# A nanobody against a Plantibacter hexapeptide-repeat transferase

A tryptophan marked the binding site on this Plantibacter hexapeptide-repeat transferase, sharing the strands with a phenylalanine and several glutamates, while arginines occupied the surrounding loops.

Target: MARVYEEIEGRTGEVERYRHHPNGKGMVAARALIDPSAFIERTTFVEADADIRANAWIGAGTWIDRSAVIGEGAFIGANVHIGERCVIGRGARVGSDARLGADVQVAHGASVDRDARVADRTVVGSERPVMTEPTVRQTNRAPRRPRANGTDRFGKAA

Starting nanobody: QVQLVESGGGSVQAGGSLRLSCAASGKTSSIKTMGWFRQAPGKEREGVAALIKPGDKKYYADSVKGRFTVSLDNAKNTVYLQMNSLKPEDTALYYCAASDSFVGIISGSKDWPYWGQGTQVTVSA

This is the structural model for those sequences.
């Protein structure tokens, strides 16, 4: 009889349950919160308490560690490690082969280059941490609004 | 750039045990997953067991759970498959495989770039 869950034994001998996410067939912990619209490639692994939001796209061979949050429409490349409790902002892009340490925050729409090595607790692309609360309306000023104020004197037009 | 060499195959009566070894050499620090596949005559190659090095996670096909155990000796970059309570249907060519990615045995052999030559296991009734 076909099993819905895979039972995977951890380092200490504890068995955790994982399932294949329907959209992409990636391996996801039973305790992870995964939006049905998120795409998770077949060879990717998502740990417990991770929160994968709508329309996120997660490439092959990637590891999403415990309690990480992947924002709406975010793109995570192949062979990426997203450390514990990372917050990847709405529409952010993480290039293939990047390694993000624990507690990294990537701003809405920001990019992490391929092969990047991002140290623990780093904030990428903004001084302001990405909000994870779904009810914070004042911070939902359309993710694509990070455009420069029309001044190109600093050369940072988005 | 990774070489895998299997050993430990052989013939055994049903109910017996065998231990397979797979030594990895070359650029082994990038390997994230090592595992075992098997192919019986006339059948598709299938995943048997795997070990995911970060977190030391272990993964088994349903047909071998409780009978087979995968383990790793990090110092030797060697993965083992302890096969107990062997049955005739376990007869197959057993391959060691490795990957730089977090791959599962359910996804099939195409997601695994590195392979050994295989070692034969034959289980007589």
């Amino acid at each position: 009889m076909a099993r819905v869950y895979e039972e995977i034994e951890g380092r200490t001998g504890e068995v955790e349950r994982y399932r294949h996410h329907p959209n992409g067939k990636g391996m996801v912990a039973a305790r992870a919160l995964i939006d049905p619209s998120a795409f998770i490639e077949r060879t990717t692994f998502v740990e417990a308490d991770a929160d994968i939001r709508a329309n996120a796209w997660i490439g092959a061979g990637t590891w999403i560690d415990r309690s990480a949050v992947i924002g709406e429409g975010a793109f995570i490349g192949a062979n990426v490690h997203i450390g514990e409790r990372c917050v990847i902002g709405r529409g952010a892009r993480v290039g293939s082969d990047a390694r993000l340490g624990a507690d990294v925050q990537v701003a809405h729409g920001a990019s992490v280059d391929r092969d990047a090595r991002v140290a623990d607790r780093t904030v990428v692309g903004s001084e302001r941490p990405v909000m994870t609360e779904p009810t914070v309306r004042q911070t939902n000023r359309a993710p694509r609004r990070p455009r420069a104020n029309g001044t190109d004197r600093f050369g940072k037009a988005a | 750039q990774v070489q895998l060499v299997e050993s430990g195959g052989g013939s055994v009566q049903a109910g017996g045990s065998l231990r397979l070894s797979c030594a990895a050499s070359g650029k082994t620090s990038s390997i994230k997953t090592m595992g075992w596949f098997r192919q019986a005559p006339g059948k598709e190659r299938e995943g048997v067991a795997a070990l995911i090095k970060p977190g030391d996670k272990k993964y088994y096909a349903d047909s071998v759970k409780g009978r087979f155990t995968v383990s790793l000796d990090n110092a030797k970059n060697t993965v083992y498959l302890q096969m107990n309570s062997l049955k005739p249907e376990d007869t197959a060519l057993y391959y060691c495989a490795a990957s730089d990615s977090f791959v599962g045995i359910i996804s099939g052999s195409k997601d695994w770039p590195y392979w050994g030559q295989g070692t034969q296991v034959t289980v007589s009734a």

All structures and binding outcomes here are computational predictions, not measurements, and experiments would be needed to confirm them. Numbering runs sequentially along each chain, without an antibody scheme. Mutations are always in the nanobody, and each mutant was compared with its parent, the best design at that point.

## G104S

G104, in CDR3, had no lasting contact with the target. G104S was computed to bind much more tightly, and it became the parent. The serine hydrogen-bonded to target E6, while nanobody K32 and S101 gained contacts with target N79 and T43. A small side chain reaching the target where glycine offered none probably helped settle the loop.

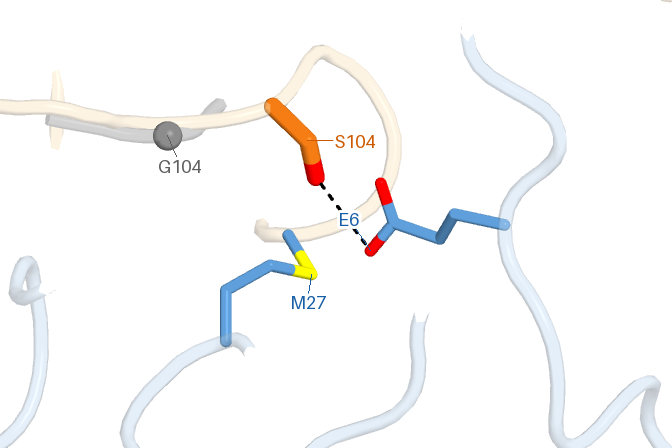
G104S beside target E6 and M27, with the old residue gray, the new side chain orange and target residues blue. Dashes in these pictures mark polar contacts in a single prediction; some don't hold up in repeat predictions, and the text doesn't count them.

## S101F and I106R

In CDR3, S101 rested against target T43, and I106 against target E6. Predicted binding improved, and both mutations were kept. F101 extended across T43 and G61, and R106 formed a salt bridge with E6 despite approaching the target's positive R3. Broader packing and charge pairing could each have outweighed the contacts nanobody K57 lost with target Y18 and W63.

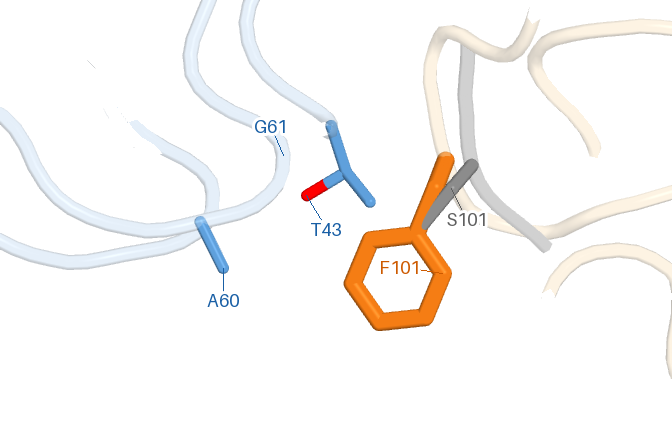
S101F with target T43, A60 and G61.

## R106L

This mutation replaced the arginine that paired with target E6 near R3. Modelled binding went down sharply. Leucine still touched E6 but could not pair with its charge, suggesting that the salt bridge was worth more than relief from R3's repulsion.

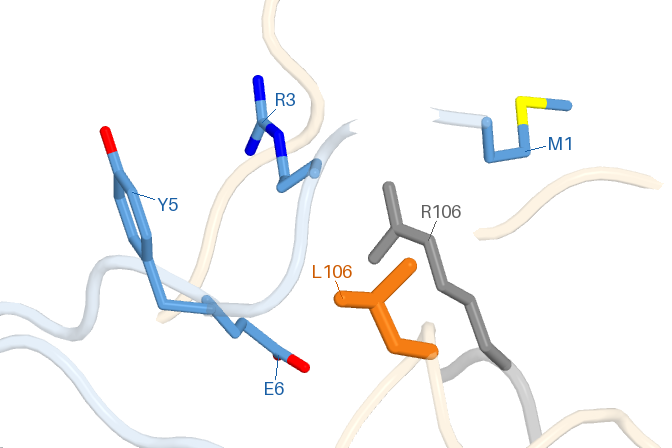
R106L with target M1, R3, Y5 and E6.

## V103I and D111E

Both positions lay in CDR3, where V103 had no persistent contact and D111 formed a salt bridge with target R42. The mutant's predicted affinity seemed far lower than the parent's. I103 only grazed target T43 and E111 retained the bridge, so the contacts did not explain the loss.

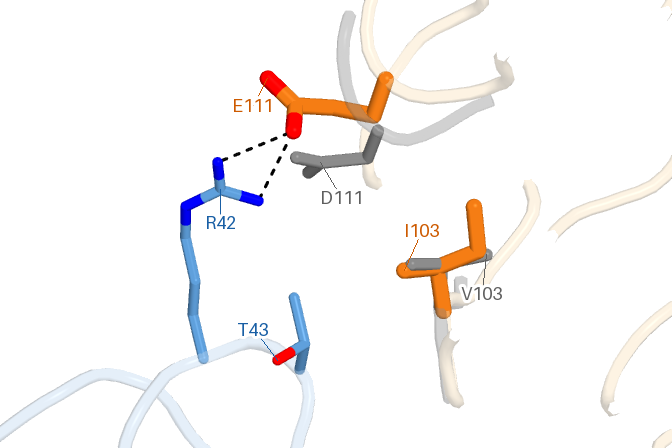
V103I and D111E with target R42 and T43.

## P54G, Y59G and S104T

In CDR2, P54 lay against target W63 and Y59 against target I8, while S104 hydrogen-bonded to target E6. Computed binding was essentially unaltered, and the parent stayed. The glycines gave up most of their contact, and nanobody F102 lost a backbone hydrogen bond to target T43. However, T104 kept its hydrogen bond and added packing against E6 and M27, and nanobody I52 and K57 met W63. Gains and losses may have cancelled.

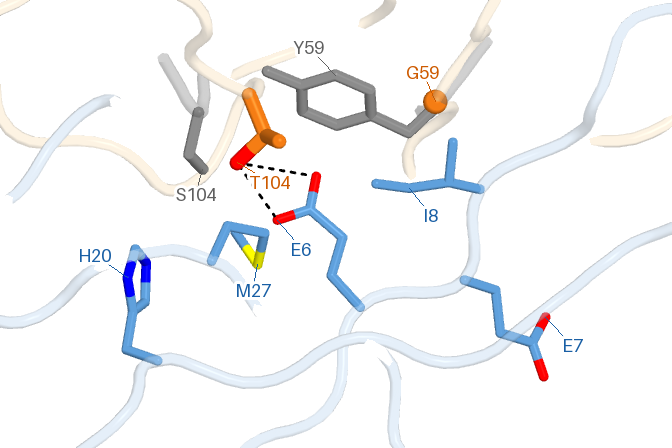
S104T and Y59G with target E6, E7, I8, H20 and M27.

## S104A and D111I

These mutations removed the hydroxyl bonded to target E6 and the carboxylate paired with target R42. Predicted binding deteriorated greatly, and the nanobody could not be placed reliably. Losing both polar links at once was a plausible cause, though their separate costs remained unknown.

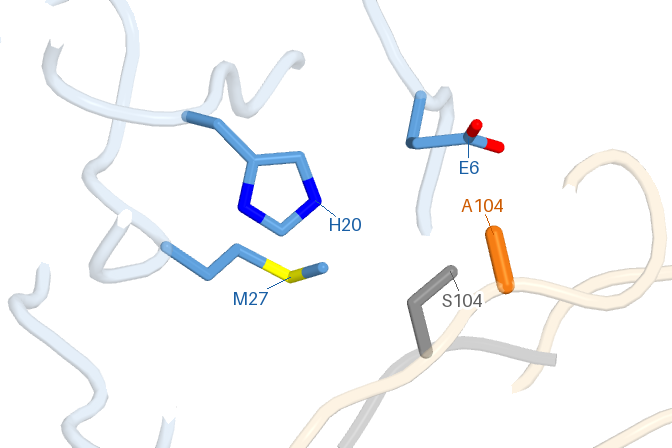
S104A with target E6, H20 and M27.

## D56G

D56, in CDR2, leaned against target R11. Expected binding fell steeply with glycine, which made no sustained contact. The loss probably reflected removal of an acidic side chain beside an arginine, perhaps compounded by a more flexible loop.

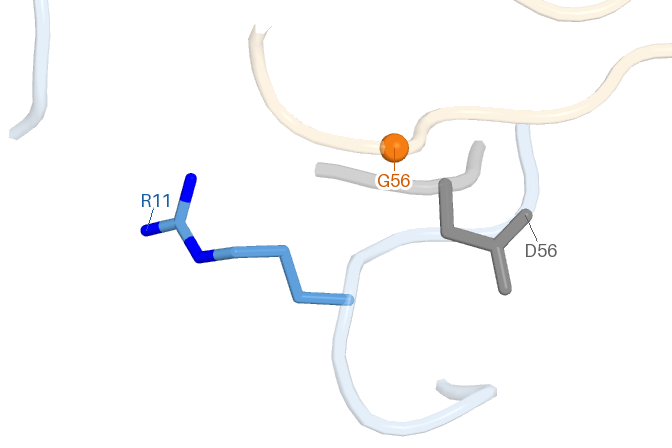
D56G with target R11.

## K32L and K57T

K32, in CDR1, hydrogen-bonded to target N79. K57, in CDR2, lay across target I8 and F45 and paired with E47, near the positive R66. Modelled affinity was far below the parent's, and no dependable binding geometry emerged. Threonine presumably lacked the reach and charge with which K57 served both greasy and acidic neighbours, but K32L may also have contributed.

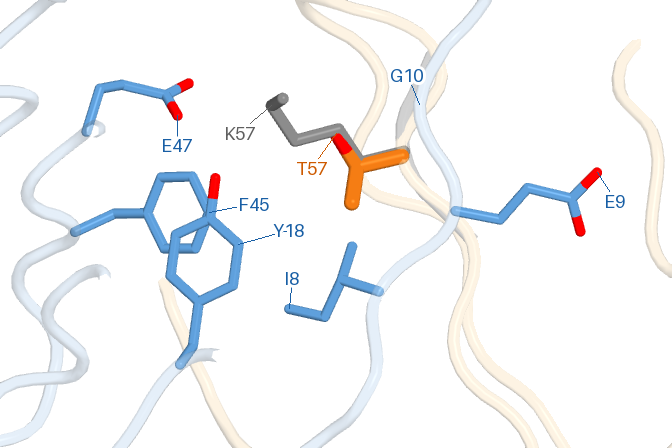
K57T, laid onto the parent's pose, with target I8, E9, G10, Y18, F45 and E47.

## K58Y and R106Y

K58, in CDR2, shared a backbone hydrogen bond with target E9, and R106 paired with target E6. The double mutant was computed to bind more weakly. Y58 preserved the backbone bond and spread over E9, G10 and R11, while Y106 lay against R3 and E6. Nanobody D56 also gained a salt bridge to R11. These additions apparently failed to repay the lost E6 salt bridge, consistent with R106L.

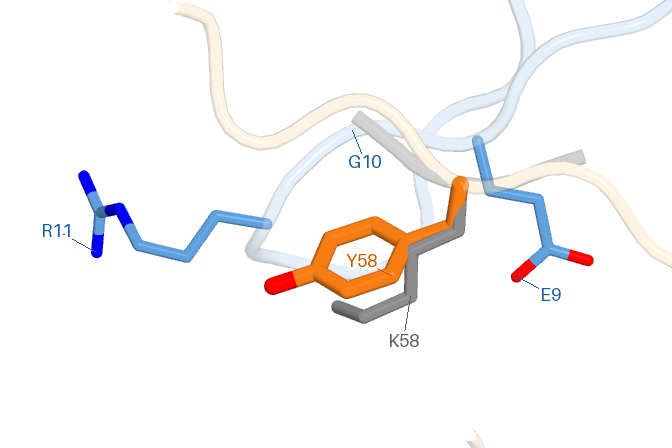
K58Y with target E9, G10 and R11.

## K58T

Here the lysine whose backbone bonded to target E9 was replaced alone. Predicted binding deteriorated severely, leaving the complex without a trustworthy arrangement. A backbone contact alone did not explain such sensitivity. Possibly the position needed a longer side chain, or benefited from positive charge near E9.

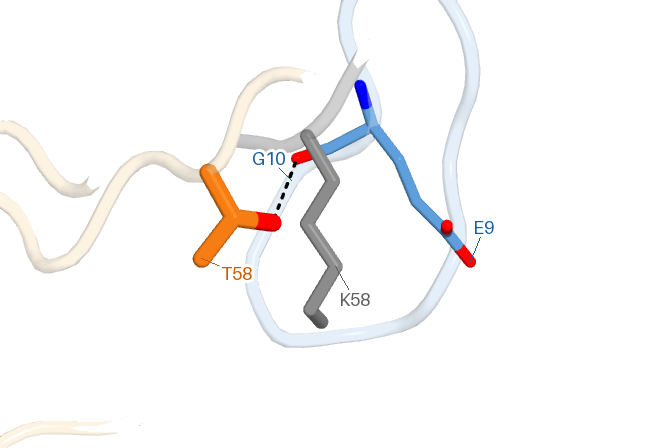
K58T with target E9 and G10.

## P54F and S104R

P54 contacted target W63, and S104 hydrogen-bonded to target E6. Modelled binding dropped greatly, and the nanobody's placement became uncertain. Although arginine might seem a natural partner for E6, either bulky replacement could have crowded the interface.

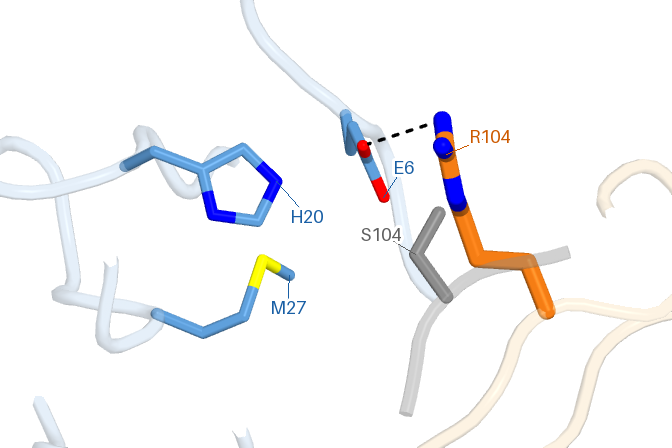
S104R with target E6, H20 and M27.

## K58R and K110E

K58 held the backbone bond to target E9, while K110, in CDR3, sat near the like-charged target R42. Predicted affinity was higher than the parent's, and this mutant took its place. R58 kept the backbone bond, adding a salt bridge to E9 and a hydrogen bond to the G10 backbone. E110 had no stable contact in this model but removed the like-charge pairing. Both changes plausibly improved the electrostatic fit.

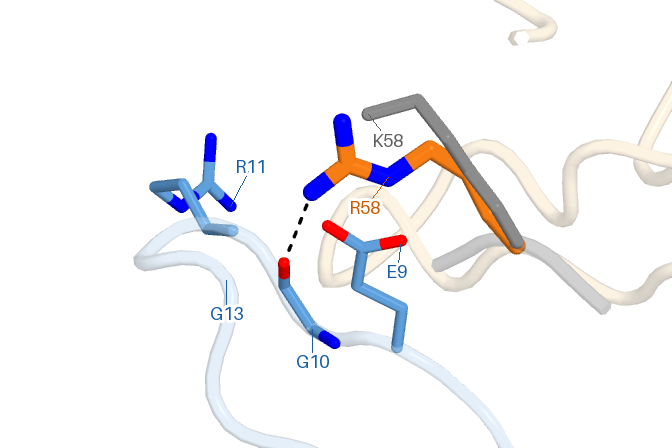
K58R with target E9, G10, R11 and G13.

## S104I, S107H and D111T

Within CDR3, S104 hydrogen-bonded to target E6, S107 had no regular partner, and D111 paired with target R42. Computed binding was tighter, and all three mutations were carried forward. I104 packed against E6 and M27, H107 met M27 and hydrogen-bonded to the R42 backbone, and T111 merely brushed R42. Nanobody Y59 shifted from target I8 to hydrogen-bond with E6. Neither original polar link was therefore indispensable, perhaps because packing around M27 and the new hydrogen bonds compensated.

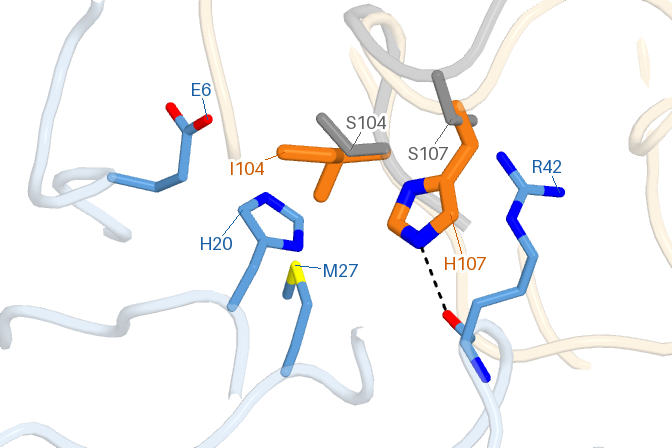
S104I and S107H with target E6, H20, M27 and R42.

## F101N and I104N

F101 rested on target T43, and I104 on target E6 and M27. Relative to the parent, predicted binding worsened greatly. N101 still touched T43 and N104 hydrogen-bonded to E6, but position 104 no longer packed against M27. The hydrogen bond seemed a poor exchange for the nonpolar surface lost across the two positions.

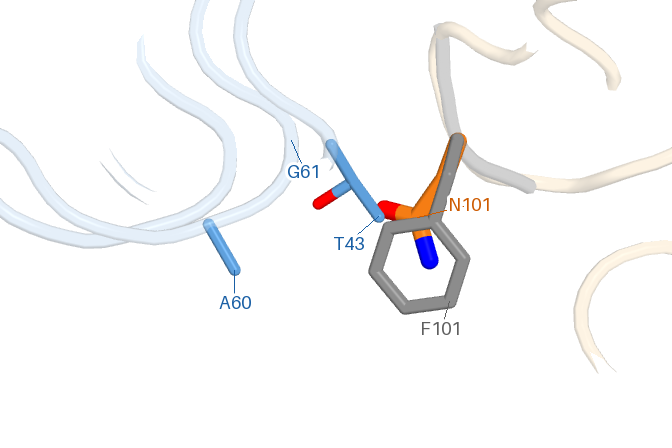
F101N with target T43, A60 and G61.

## D56N and K57Y

D56 now formed a salt bridge with target R11. K57 lay against target I8, F45 and W63, paired with E16 and E47, and hydrogen-bonded to Y18, with R66 nearby. Computed binding went down sharply. N56 only skimmed E9, G10 and R11. Y57 retained packing on I8 and F45 and hydrogen-bonded to E47 and R66, but neutral side chains could not reproduce the salt bridges, which probably accounted for the decline.

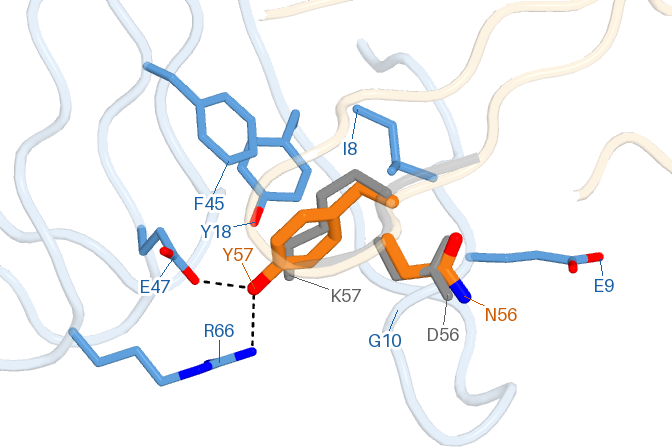
D56N and K57Y with target I8, E9, G10, Y18, F45, E47 and R66.

## What this target wanted

The best design carried K58R, S101F, G104I, I106R, S107H, K110E and D111T. Its interface was modelled with confidence, and its predicted binding far exceeded that of the starting nanobody.

Final nanobody: QVQLVESGGGSVQAGGSLRLSCAASGKTSSIKTMGWFRQAPGKEREGVAALIKPGDKRYYADSVKGRFTVSLDNAKNTVYLQMNSLKPEDTALYYCAASDFFVIIRHGSETWPYWGQGTQVTVSA

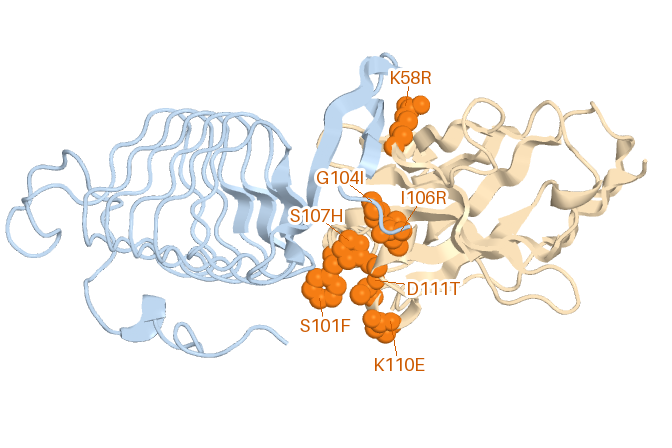
The final complex, with the target pale blue, the nanobody pale orange and side chains that differ from the start as orange spheres.

The predictions favored charges matched to each part of the site. In the nanobody, these were an acid at 56 beside target R11, lysine at 57 reaching E16 and E47, a long basic residue at 58 along E9, and arginine at 106 against E6. In the final model, nanobody E110 also paired with target R42.

Packing supplied much of the rest. Nanobody I52, P54 and F102 covered target W63, and F102 also bonded to the T43 backbone, though I52 and F102 were never varied. The favored CDR3 combined an aromatic residue at 101 on target T43 with isoleucine at 104 and histidine at 107 around M27. Serine at 104 had also been predicted to serve much better than glycine.

The predictions argued most clearly against glycine at 56, threonine at 58 and leucine at 106, each tested alone. Combined mutations further cautioned against removing the charge at 57, placing arginine at 104, or making both 101 and 104 polar.